Interviewer: The target is translation initiation factor SUI1 from Nitratifractor, possibly a single domain of it: MFEIGAKIDAGWSSDNKQKKKSKSSEDALPPEKHTLKIRLEKRRGKWVTLCSPFRLPREEKSRLLSSLKKELGCGGTFKEETLELQGKRSEELRQALKQRGFSKTN

The starting nanobody, numbered sequentially along its chain, is: QVQLVESGGGLVQAGGSLRLSCAASGRTYSINLMAWFRQAPGKEREFVAAVTSRGNTKYADSVKGRFTISRDNAKNTVFLQMNSLKPEDTAVYYCAAELFGLLSSSEDDFAYWGQGTQVTVSS

Designer: Every structure and binding outcome here is computed rather than measured.

Interviewer: What happens with the binder swaps K58→N in CDR2 and F100→L and L102→N in CDR3?

Designer: They are predicted to improve binding, and this variant becomes the current lead. The smaller L100 gives up target E60, R63 and S67 but gains target L56, keeping L64, F102 and a backbone hydrogen bond to R100. Leucine may fit that hydrophobic patch more neatly. Binder N102 hydrogen-bonds to target E71, where a nonpolar leucine lay against charged residues. Elsewhere, binder N32 gains target Q99 and R100, while binder Y112 loses target E59. Position 58 has no lasting contact either way.

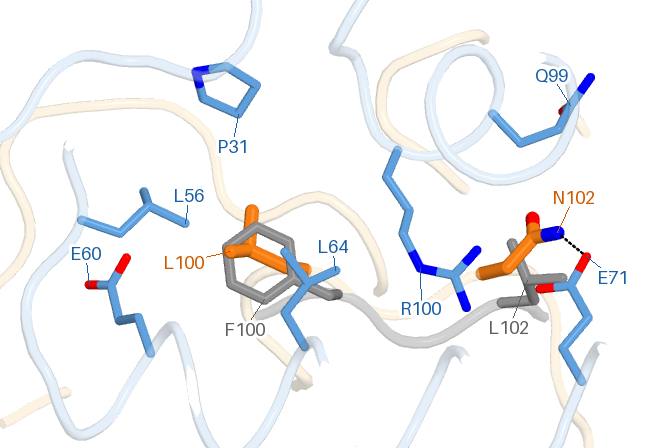
F100→L and L102→N, with old side chains gray, new ones orange and target residues, including L56, L64 and E71, blue. Each close-up shows one of several predicted models, with close polar atoms joined by dashes; a bond that most other predictions lack is treated as absent in the text.

Interviewer: How about E98→Q with D109→S, both in CDR3?

Designer: That pair is predicted to be very harmful. In the current lead, binder E98 and D109 form salt bridges with target R63 and K70, respectively. The model cannot place the variant reliably, so losing those charges is only a plausible explanation.

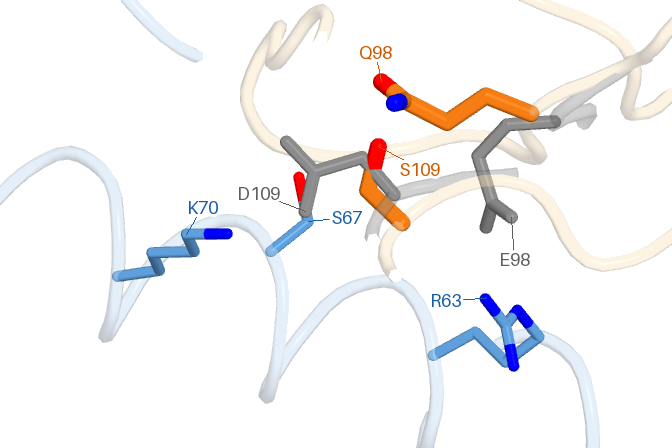
E98→Q and D109→S overlaid on the earlier pose, near target R63, S67 and K70.

Interviewer: What about Y29→I in CDR1, with L100→M and D108→E in CDR3?

Designer: This variant is predicted to bind worse. Binder Y29 rests against target P30 and P31, and isoleucine loses that contact. Aromatic rings stack well on prolines, so the missing ring may be the cost. Binder M100 keeps leucine's contacts and adds target P31 and E60, while either acid at 108 only grazes target R63.

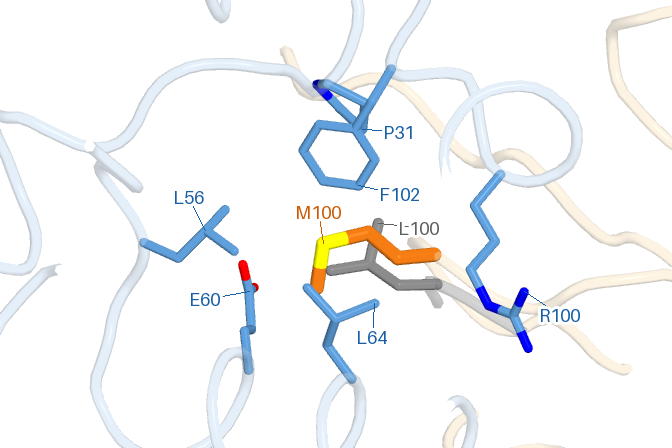
L100→M among target P31, L56, E60, L64 and F102.

Interviewer: And L100→F with S106→A, in CDR3?

Designer: By the model, it is much less likely to bind. Phenylalanine regains target E60, R63 and S67, but binder E98 and A111 stop packing against R63. The bulky ring may disturb its neighbours' contacts. Alanine at 106 loses only a faint touch on target K70.

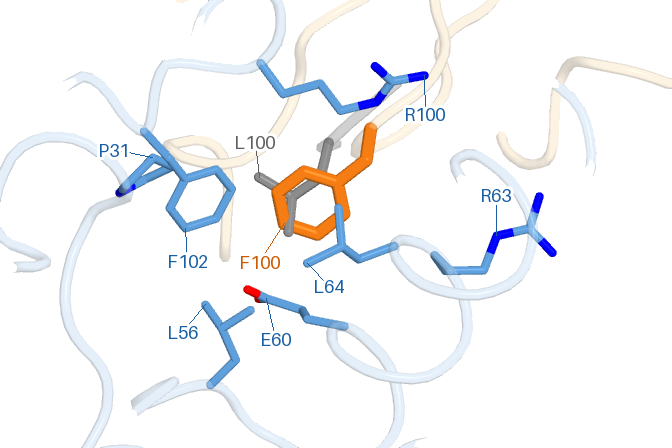
L100→F beside target L56, E60, R63, L64 and F102.

Interviewer: What do G101→Y and D109→E do in that same loop?

Designer: They are predicted to impair binding severely, and no dependable pose emerges. Binder G101 lies just by target S67 and R100, where tyrosine may not fit. Glutamate keeps the charge at 109, but its extra length could alter the bridge to target K70.

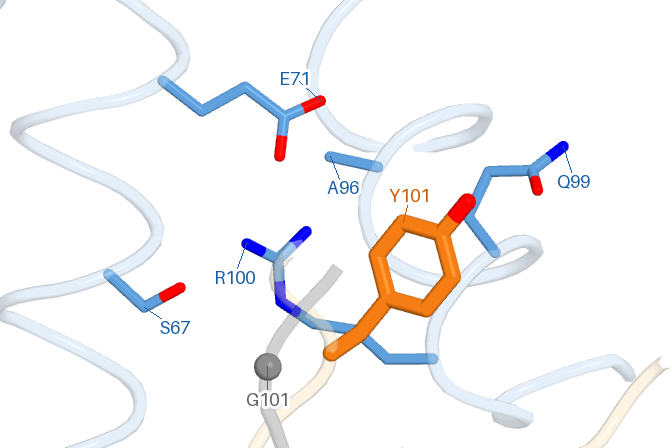
G101→Y overlaid on the earlier pose, near target S67, E71 and R100.

Interviewer: Suppose we take R27→N and Y29→L in CDR1, plus N56→L in CDR2.

Designer: Those swaps are predicted to diminish binding. The binder loses R27's salt bridge to target E60 and Y29's packing against the target prolines, and neither replacement finds a stable partner. Either loss could matter. Binder position 56 skims target Q99 before and after.

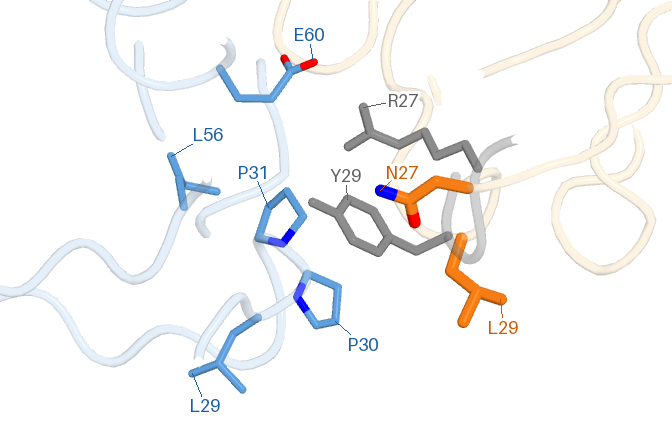
R27→N and Y29→L near target P30, P31 and E60.

Interviewer: How does Y29→H fare with F110→L in CDR3?

Designer: It is predicted to bind far worse, with no trustworthy pose. Histidine is smaller and more polar than tyrosine and may cover the target prolines poorly. Binder F110 hardly reaches target R63, but could support the loop's shape. The contacts don't settle which matters.

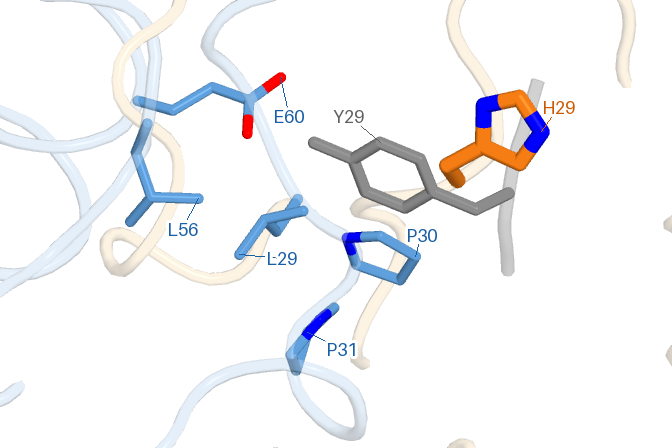
Y29→H overlaid on the earlier pose, near target L29, P30 and P31.

Interviewer: What if L100→F comes with D108→S?

Designer: The combination is predicted to be strongly harmful. Serine loses just a glancing contact with target R63. As in the other variant restoring F100, binder E98 and A111 no longer pack against R63, which casts suspicion on the ring. New contacts with target P57, E60 and Q99 apparently don't compensate.

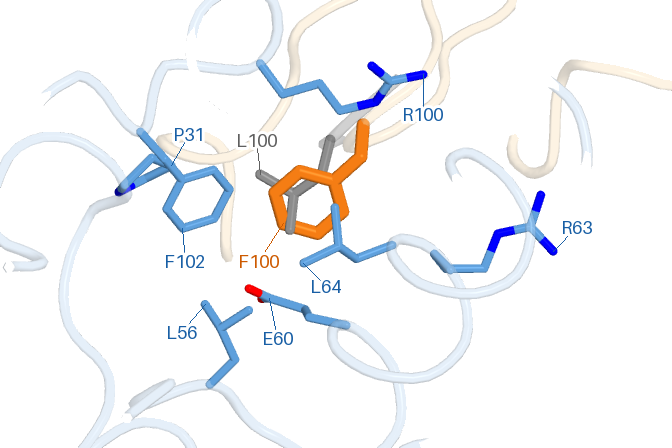
L100→F among target L56, R63, L64, R100 and F102.

Interviewer: And R54→L in CDR2, together with S106→A?

Designer: This pair is predicted to be helpful, and both swaps enter the current lead. Binder L54 lies against target Q99 as arginine did, and A106 drops the faint contact with target K70, so the contacts don't explain the gain. Removing a positive charge near target K98 might help. The result also suggests that F100, rather than A106, was the trouble when those two came together.

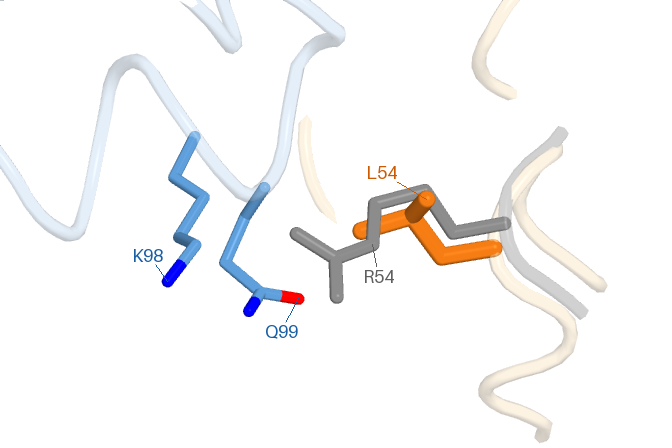
R54→L beside target K98 and Q99.

Interviewer: From there, what comes of N56→Y and L100→I?

Designer: They are predicted to diminish binding sharply. In the current lead, binder N56 hydrogen-bonds to target Q99, whereas tyrosine merely leans on it. Binder I100 keeps target L56 and F102 but loses L64, perhaps because isoleucine branches closer to the backbone and fills the space differently.

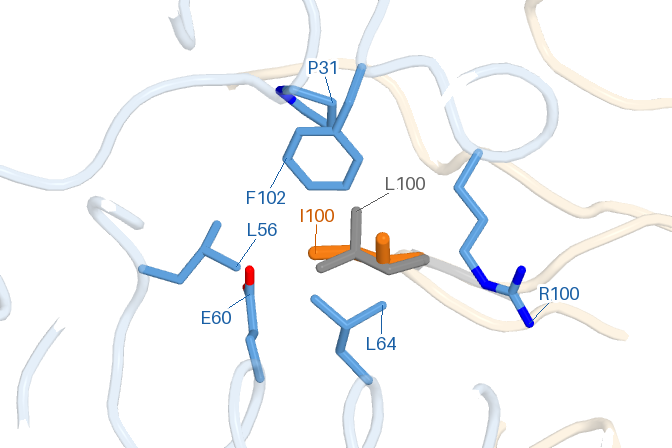
L100→I among target L56, E60, L64, R100 and F102.

Interviewer: What about L54→E, with E98→W and L99→H in CDR3?

Designer: The model makes this variant far less likely to bind and cannot position it with confidence. Tryptophan removes the charge that pairs with target R63. The other swaps put polar groups where binder L54 meets target Q99 and binder L99 meets target E60. Any of them could contribute.

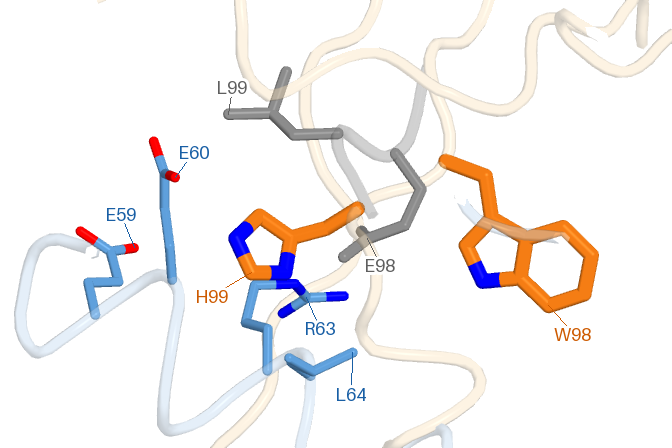
E98→W and L99→H overlaid on the earlier pose, near target E60, R63 and L64.

Interviewer: How do Y29→D and D109→N turn out?

Designer: They are predicted to impair binding greatly, and the pose is again uncertain. Aspartate replaces the ring that lies on target L29 and P30 in the current lead. Asparagine preserves the size of binder D109 but lacks its charge, presumably weakening the link to target K70.

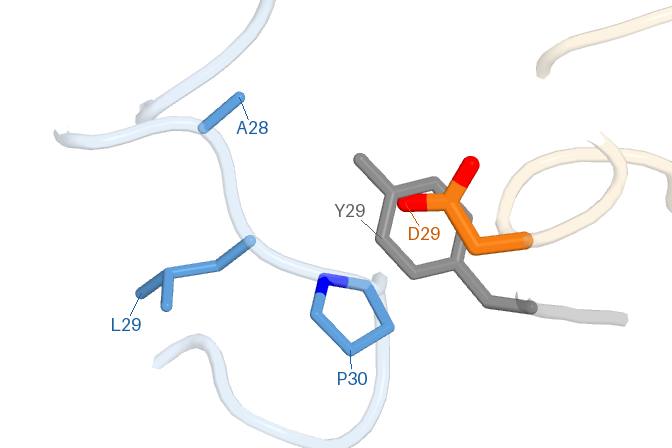
Y29→D overlaid on the earlier pose, beside target A28, L29 and P30.

Interviewer: And L100→I with G101→S?

Designer: That variant is predicted to bind much worse. Isoleucine again misses target L64, and now the backbone hydrogen bond to target R100 goes too. Binder S101 only brushes R100. Glycine may allow a backbone turn that serine resists, though neither swap is tested alone.

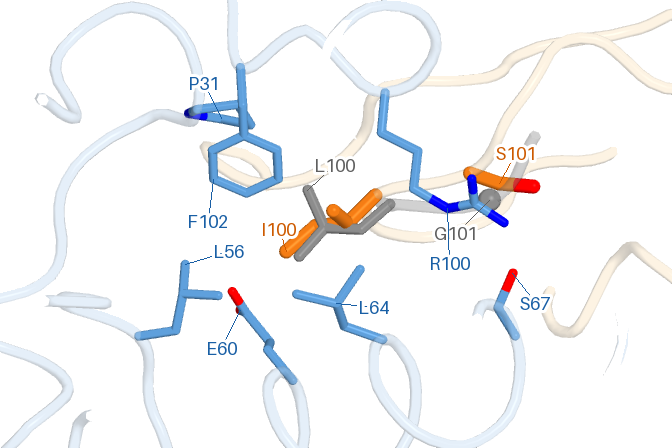
L100→I and G101→S near target L56, L64, S67 and R100.

Interviewer: What happens with Y29→F and S30→V in CDR1?

Designer: They are predicted to boost binding, so both join the current lead. Binder F29 keeps target L29 and P30 and adds A28, suggesting that the ring suffices without tyrosine's hydroxyl. Binder position 30 has no persistent contact as serine or valine, so its share of the gain is unclear.

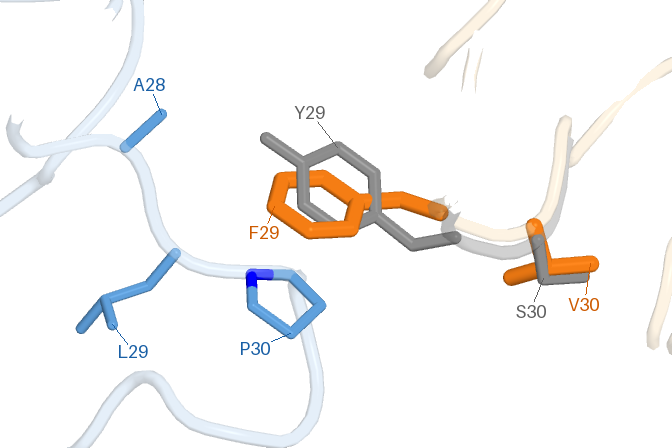
Y29→F and S30→V beside target A28, L29 and P30.

Interviewer: How about R27→F with D109→E?

Designer: These are predicted to be very harmful. Phenylalanine loses the salt bridge to target E60, which picks up a hydrogen bond from binder Y112. Binder E109 still pairs with target K70, but the pose shifts. The missing arginine, the longer acid or both may be responsible.

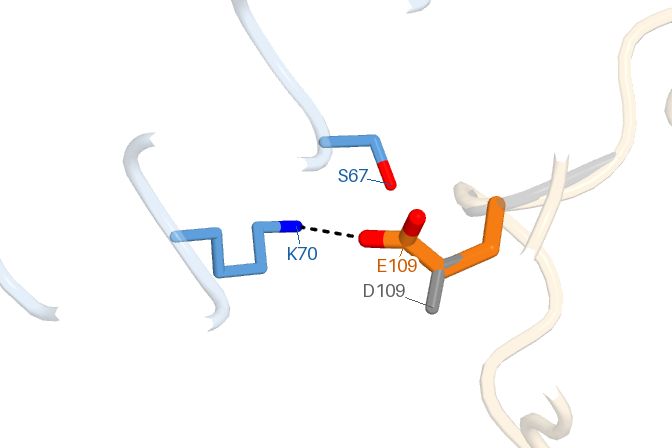
D109→E near target S67 and K70, with the old binder overlaid on the new pose.

Interviewer: And R27→K, N56→P and D109→S?

Designer: By the model, this variant is less likely to bind. Lysine fails to hold target E60 despite its charge, and proline loses the hydrogen bond to target Q99. Serine gives up target K70, but binder D108 takes over that salt bridge, which may soften the loss.

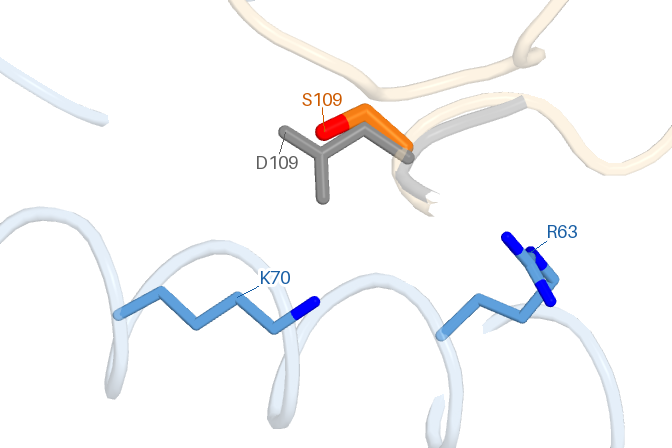
D109→S near target R63 and K70.

Interviewer: Which design is best overall?

Designer: The one carrying Y29→F, S30→V, R54→L, K58→N, F100→L, L102→N and S106→A. It is predicted to bind far better than the start, with a confidently modelled interface: QVQLVESGGGLVQAGGSLRLSCAASGRTFVINLMAWFRQAPGKEREFVAAVTSLGNTNYADSVKGRFTISRDNAKNTVFLQMNSLKPEDTAVYYCAAELLGNLSSAEDDFAYWGQGTQVTVSS

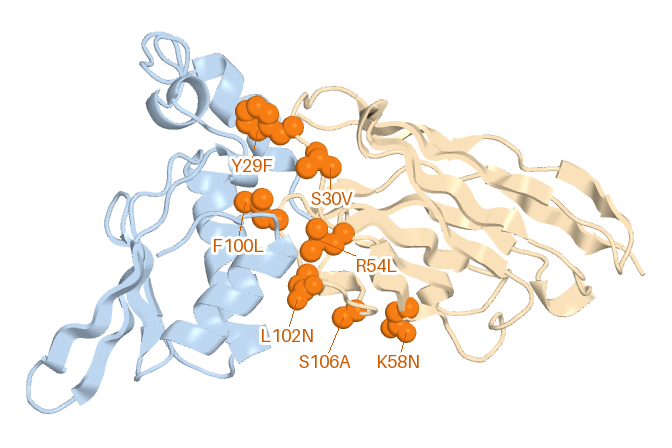
The final complex, with the target pale blue, the binder pale orange and side chains that differ from the start as orange spheres.

Interviewer: So what does this target want from a binder?

Designer: The swaps all come in groups, so individual preferences are inferences. In CDR3, the predictions favor leucine at 100 against target L56, L64 and F102, followed by glycine at 101 and a polar N102 facing target E71. Around them, they favor salt bridges from binder E98, D109 and R27 to target R63, K70 and E60, respectively.

In CDR1, they favor phenylalanine or tyrosine at 29, lying on the target loop around P30. Near target Q99, they favor an uncharged binder L54 and hydrogen bonds from binder N32 and N56.

They argue against phenylalanine or isoleucine at binder position 100, enlarging G101, and aliphatic or more polar residues at 29. They also discourage altering the salt-bridge residues: even replacements that keep the charge appear only in variants predicted to bind worse.